Tuning a nanobody against Helicobacter pylori phosphate acetyltransferase

The target is Helicobacter pylori phosphate acetyltransferase: MGLEKKAKKQIKKVVLPESEDERILKAAHRLNAMGAVGLILLGDKEAINSKNLNLNLENVEIIDPSTSHYREEFANSLYELRKSKGLSEQEAEQLVLDKTYFATMLVHSGYAHAMVSGVNHS

The starting nanobody, numbered sequentially like the target, is: QVQLVESGGGLVQAGGSLRLSCAASERPLSLGLMGWFRQAPGKEREFVAAINLVFDTTDYADSVKGRFTISRDNNKNTISLQMNSLKPEDTAVYYCAAPRRPTMYVGESYFGHWGQGTQVTVSS

Predicted complex (target, then binder):
């Protein structure tokens, strides 16, 4: 009985790399209000706030890949994973600056449980 | 500067196969995403297939799923498109393409390096 009170379910973290898309920001607001998942948005916090959408993203983590403390770790991990296929350290450093690669490394490294990515295909 | 060169196009009967190749003169600034688009006369260019060379993942247009296979060759800057069960509707100029910068998105607007194209003609 006491174990069930202490076996608090870990909230899964989902990364949303497309913070420039107002539809994604509105979805993040709705999901944040529900409290069912932890959210990570990738992008520049100032740019997101400048959209003036009046959304509550208070408990949503916003990470800019270009300034994140994860940047070096993710570049090193990606390099080690792919150096045998010819990926250089400098190339890995450039890849992780992209929000889609950064989100992939968040999931790969265990910081997030999943990535939700929109398809910008025709 | 990156140059993309397609080869392997030609004339083939319906139901036949062709294998296209694309060689890049150097690794594109996208650092791993390469793809194929096609344009039939009088139509807009459309996505066919892409491969992410960093993770070896692939994506296909619905119209070619199960018939076409994109792959990397052992040659480090070369990809191929195996086209099986060809239909007259597959007749088009096929373009190899790559983005100008890193991305995993396959929308045409993300692609900025284009080859000159190779003609594929499927006779009925």
């Amino acid at each position: 009985m006491g174990l069930e009170k202490k076996a608090k379910k870990q909230i899964k973290k989902v990364v949303l790399p497309e913070s420039e898309d107002e539809r994604i920001l509105k979805a993040a607001h709705r999901l944040n209000a529900m409290g069912a998942v932890g959210l990570i948005l990738l992008g520049d916090k100032e740019a997101i706030n400048s959209k003036n959408l009046n959304l509550n993203l208070e408990n949503v983590e916003i990470i800019d890949p270009s300034t994140s403390h994860y940047r070096e770790e993710f570049a090193n991990s990606l390099y080690e994973l792919r150096k045998s296929k010819g990926l250089s350290e400098q190339e890995a450093e450039q890849l992780v600056l992209d929000k889609t690669y950064f989100a992939t490394m968040l999931v790969h490294s265990g910081y997030a449980h999943a990535m939700v990515s929109g398809v910008n295909h025709s | 500067q990156v140059q993309l060169v397609e080869s392997g196009g030609g004339l083939v009967q319906a139901g036949g196969s062709l294998r296209l190749s694309c060689a890049a003169s150097e690794r594109p600034l996208s650092l791993g995403l390469m793809g194929w688009f096609r344009q039939a006369p009088g139509k807009e260019r459309e996505f066919v297939a892409a491969i992410n060379l960093v993770f070896d993942t692939t994506d296909y247009a619905d119209s070619v799923k199960g018939r076409f296979t994109i792959s990397r060759d052992n040659n480090k800057n070369t990809i191929s498109l195996q086209m099986n069960s060809l239909k007259p509707e597959d007749t088009a100029v096929y373009y190899c393409a790559a983005p100008r910068r890193p991305t995993m998105y396959v929308g045409e607007s993300y692609f900025g390096h284009w080859g000159q194209g190779t003609q594929v003609t499927v006779s009925s």

All structures and outcomes here are computed predictions, untested by experiment.

Q: Binder L31 rests on target E91 and L95, binder P102 on target L95 and Y101, and binder V106 has no steady partner. Does L31->I + P102->I + V106->T send predicted binding up, down, or leave it flat?

A: Far down. The mutant has no reliable bound arrangement, and no single swap can be blamed.

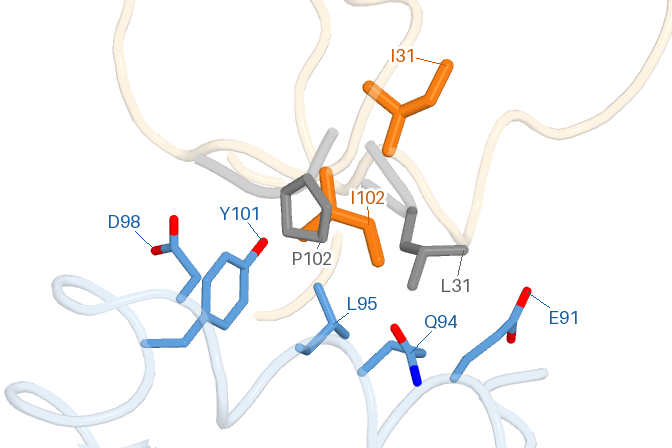
P102->I and L31->I near target E91, L95 and Y101, with old side chains gray, new ones orange and target residues blue. Throughout, dashed lines are the polar contacts of just the one model drawn; the discussion ignores those that don't recur across predictions.

Q: Binder Y105 hydrogen-bonds to target E18 and lies against E18 and T100. Should Y105->T be avoided?

A: Yes, predicted binding drops sharply, and the binder's placement becomes uncertain. Threonine probably cannot match the ring's reach.

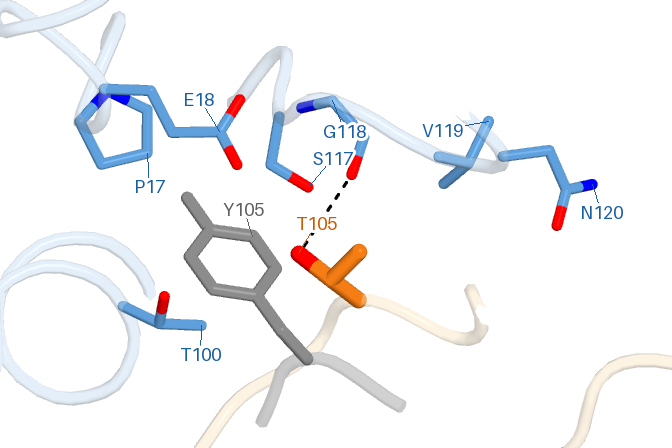
Y105->T near target E18, T100 and V119.

Q: Binder R27 forms a salt bridge with target E91. Binder V54 touches target L95 and Y101 and makes a backbone hydrogen bond to target R82, while binder G107 has no lasting contact. Does R27->Y + V54->W + G107->Q help or hurt?

A: It hurts predicted binding badly, leaving no convincing pose. Lost charge at 27 or crowding at 54 could be responsible.

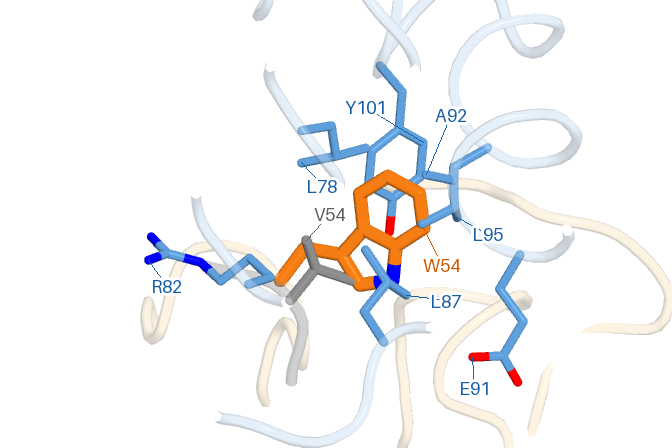
V54->W overlaid on the earlier pose, near target R82, L95 and Y101.

Q: Binder P102 touches target L95 and Y101, while binder V106 and G107 lack steady partners. Would ordering P102->I + V106->T + G107->Q give me a better binder?

A: Yes, a better one is predicted, and it becomes the running best. I102 adds target D98, and Q107 meets target V119. T106 pairs backbones with target N120 and touches H121 and S122. Together the swaps seem to broaden the grip of their loop, CDR3.

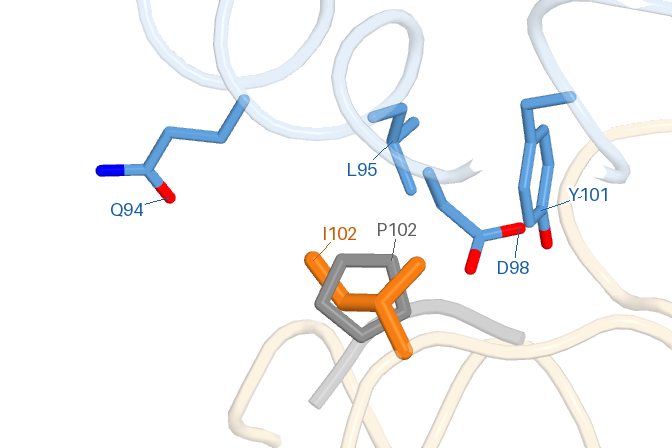
P102->I near target L95, D98 and Y101.

Q: Binder L33, in the CDR1 loop, only grazes target S122. Does L33->W raise predicted binding?

A: It doesn't; it lowers it greatly, and no dependable complex emerges. Tryptophan may be too bulky here.

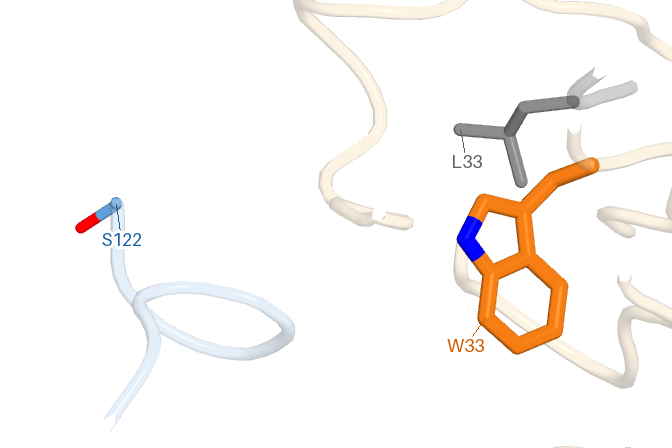
L33->W beside target S122.

Q: Binder N52, in the CDR2 loop, hydrogen-bonds to target Y101. With N52->D, is predicted binding up, down, or flat?

A: Up, and the swap joins the running best. D52 keeps the bond and also presses against that tyrosine, perhaps because a carboxylate accepts the hydroxyl's hydrogen bond more strongly. Elsewhere, binder R27 and L31 gain contacts with target E91, and binder V54 with target L78, while binder L29 lets go.

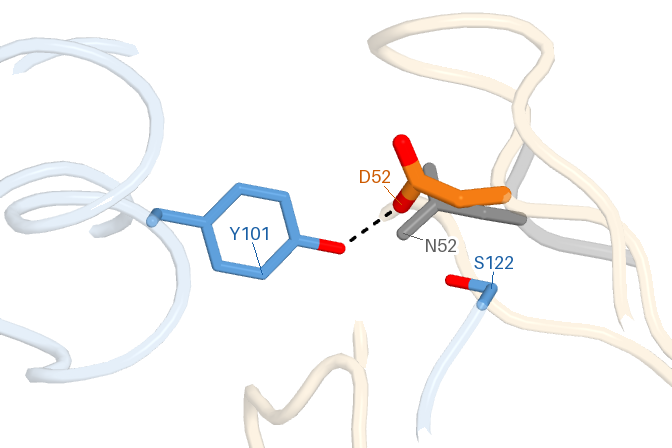
N52->D near target Y101 and S122.

Q: Binder D52 bonds to target Y101, and binder F55 nestles among target L78, Y101, T104 and M105. Binder Y105 now spans target E18, K99, T100 and V119. Should D52->Y + F55->Y + Y105->V be avoided?

A: Yes, predicted binding plunges, with no trustworthy pose. Three well-connected residues change together, so their effects cannot be separated.

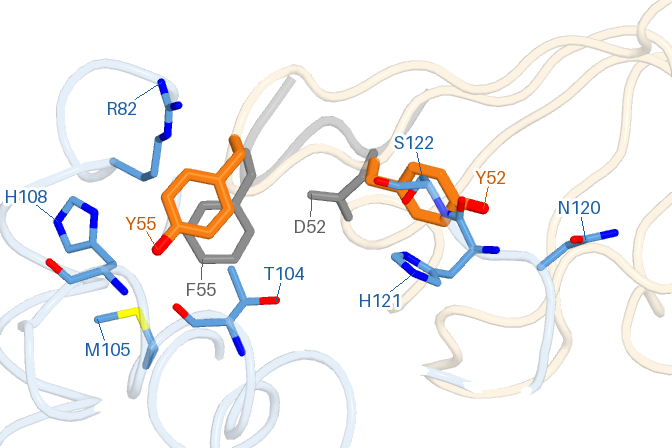
F55->Y and D52->Y overlaid on the earlier pose, near target T104, M105 and S122.

Q: Binder D56 forms a salt bridge with target R82, and binder T57 hydrogen-bonds to the backbone of target S122. Does D56->S + T57->H help or hurt?

A: It hurts predicted binding greatly. S56 holds nothing steadily, and H57 merely leans on target S122. Losing both polar links is the likely cost.

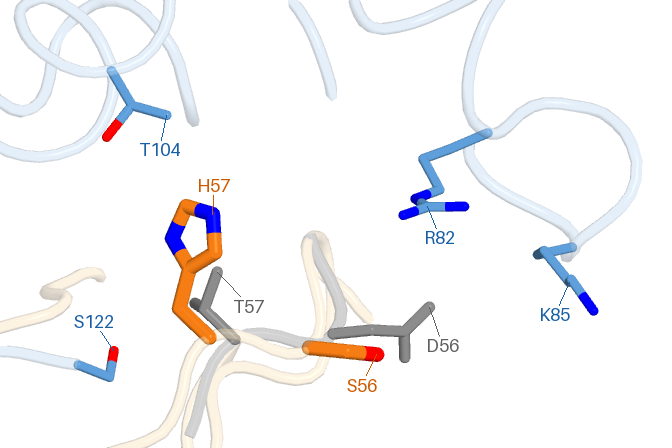
T57->H and D56->S near target R82, K85 and S122.

Q: Binder D59 touches target H121, and binder I102 sits against target Q94, L95, D98 and Y101. Would ordering D59->L + I102->F give me a better binder?

A: No, a far worse one is predicted, with no clear placement. Phenylalanine may overfill the space at 102, though the lost charge at 59 could also matter.

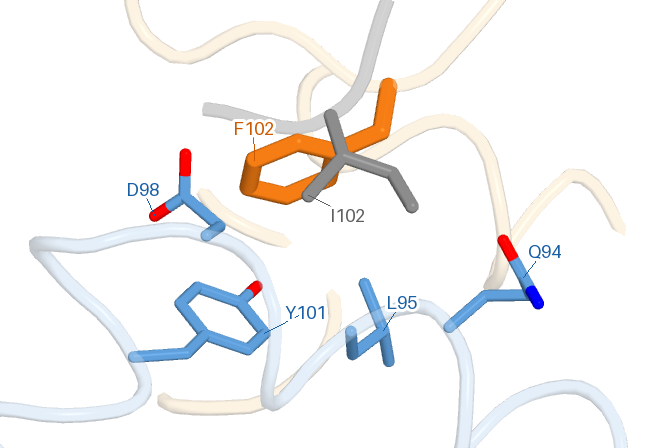
I102->F near target Q94, L95, D98 and Y101.

Q: Binder D52 bonds to target Y101, and binder F55 covers the largely nonpolar patch beside it. Does D52->T + F55->Y raise predicted binding?

A: It doesn't; it lowers it steeply, leaving the pose unresolved. Threonine might miss the bond, or the added hydroxyl at 55 might suit that patch poorly.

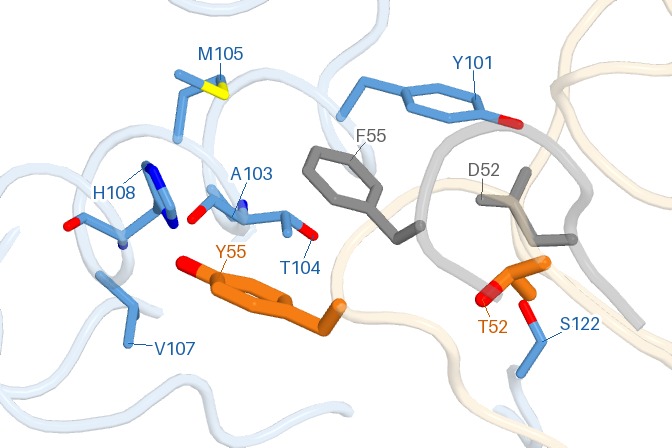
F55->Y and D52->T overlaid on the earlier pose, near target Y101, T104 and M105.

Q: Binder L33 just brushes target Y101 and S122. With L33->T, is predicted binding up, down, or flat?

A: Down. T33 brushes the same residues, but among other shifts binder F55 loses target M105. Since tryptophan also fares poorly, leucine may be sized to support the neighboring loops.

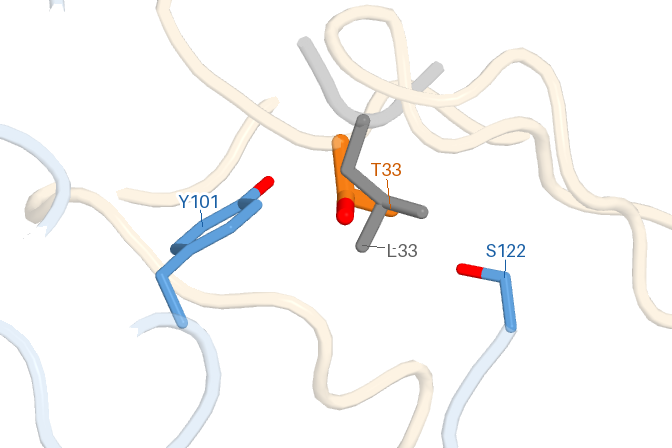
L33->T near target Y101 and S122.

Q: Binder R27 pairs with target E91 and bonds to the backbone of target G86. Binder T57 bonds to target S122, and binder D59 touches target H121. Should R27->H + T57->S + D59->N be avoided?

A: Yes, predicted binding drops. H27 disengages and S57 hardly reaches target S122. These losses apparently outweigh a new hydrogen bond from N59 to the backbone of target H121.

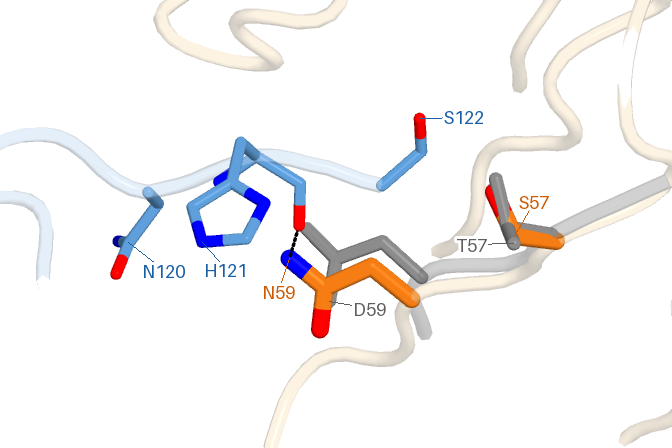
D59->N and T57->S near target H121 and S122.

Q: Binder L33 skims target Y101 and S122, binder T103 skims target D98, T100 and Y101, and binder Y105 bonds to target E18. Does L33->F + T103->H + Y105->W help or hurt?

A: It hurts predicted binding severely, and no credible complex forms. All three side chains grow, so crowding is plausible, and the tyrosine hydroxyl is gone.

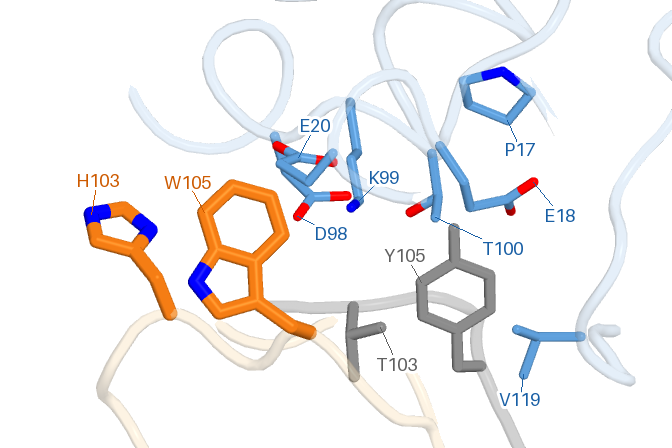
Y105->W and T103->H overlaid on the earlier pose, near target E18, D98 and T100.

Q: Besides bonding to target E18, binder Y105 lies along target K99, T100 and V119. Would ordering Y105->S give me a better binder?

A: No, a much worse one is expected, without a settled pose. As with threonine, a hydroxyl on a short side chain seems insufficient.

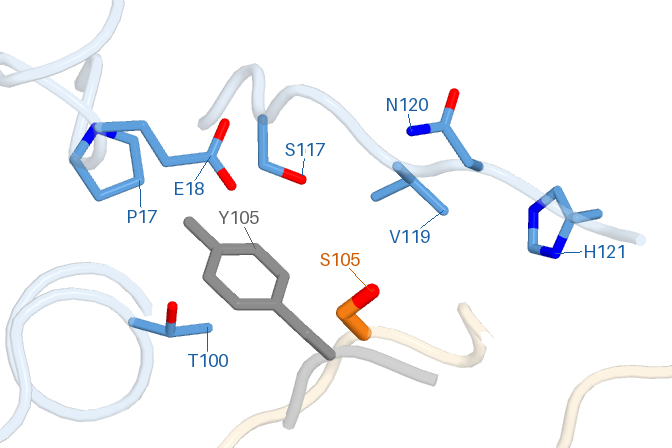
Y105->S near target E18, T100 and V119.

Q: Binder L31 touches target E91 and L95, while binder L53 has no steady partner. Does L31->I + L53->W raise predicted binding?

A: It does, and both swaps enter the running best. I31 keeps the same partners. W53 rests on target L87 and makes a backbone hydrogen bond to target R82, plausibly extending the interface, though neither swap is tested alone. All the swaps of the first mutant are now present, so their effect evidently depends on context.

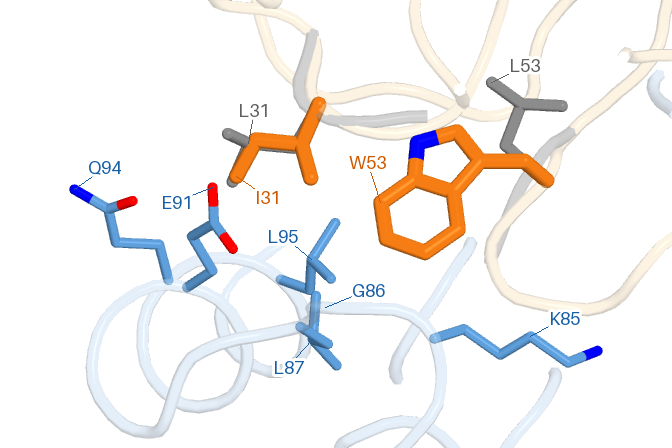
L31->I and L53->W near target L87, E91 and L95.

Q: Binder I102 contacts target Q94, L95, D98 and Y101, and binder Y105 bonds to target E18. With I102->P + Y105->D, is predicted binding up, down, or flat?

A: Far down. P102 keeps only target L95 and Y101, and D105 puts a negative charge beside negative target E18. Repulsion and thinner packing probably both contribute.

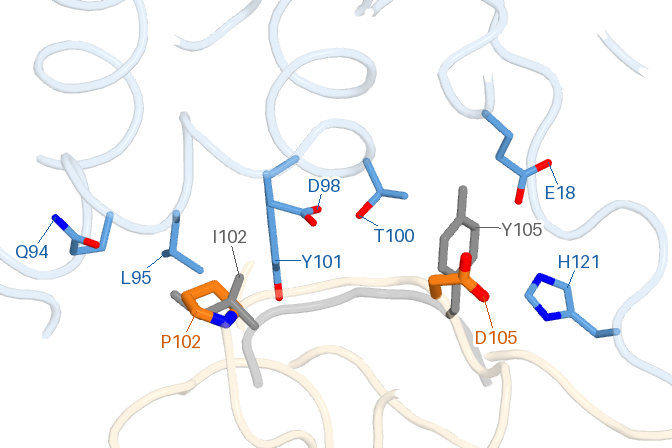
Y105->D and I102->P near target E18, L95 and Y101.

Q: Binder Y105 offers target E18 both a ring and a hydrogen bond. Should Y105->M be avoided?

A: Yes, predicted binding falls heavily. M105 touches target E18 and T100 without that bond, and binder M104 and T106 lose their hydrogen bonds to target S122 and N120, respectively. Tyrosine may hold this whole stretch in place.

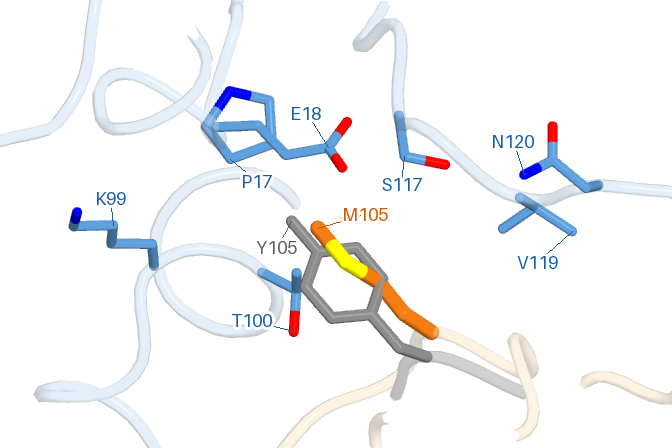
Y105->M near target E18, T100 and N120.

The overall best carries L31->I + N52->D + L53->W + P102->I + V106->T + G107->Q and is predicted to bind far better than the start: QVQLVESGGGLVQAGGSLRLSCAASERPLSIGLMGWFRQAPGKEREFVAAIDWVFDTTDYADSVKGRFTISRDNNKNTISLQMNSLKPEDTAVYYCAAPRRITMYTQESYFGHWGQGTQVTVSS

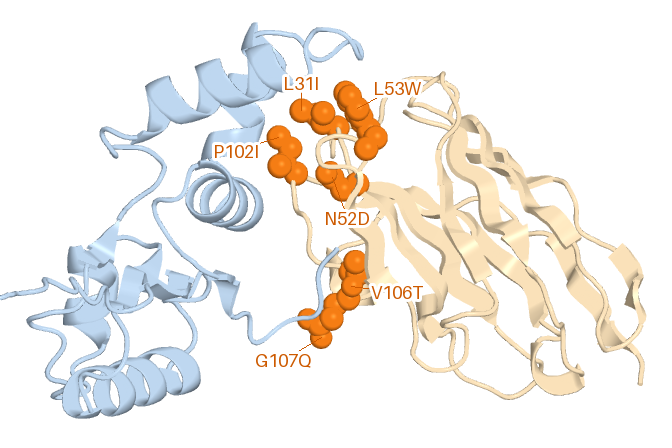
The final complex, with the target pale blue, the binder pale orange and side chains that differ from the start as orange spheres.

The predictions favor a binder that covers target L78, L87, L95 and Y101 with nonpolar side chains: branched I31, V54 and I102, and aromatic W53 and F55. They also favor polar links from binder D52 to target Y101, binder R27 to target E91, binder D56 to target R82, and binder T57 to target S122. In CDR3, they favor tyrosine at 105 facing target E18, with binder M104, T106 and Q107 lying along target residues 119 to 122.

They argue most clearly against replacing binder Y105, or exchanging binder L33 for something bulky or small and polar. Larger rings at binder positions 54, 55 and 102, and removal of the salt bridges, also look unfavorable, though that evidence comes only from combined swaps.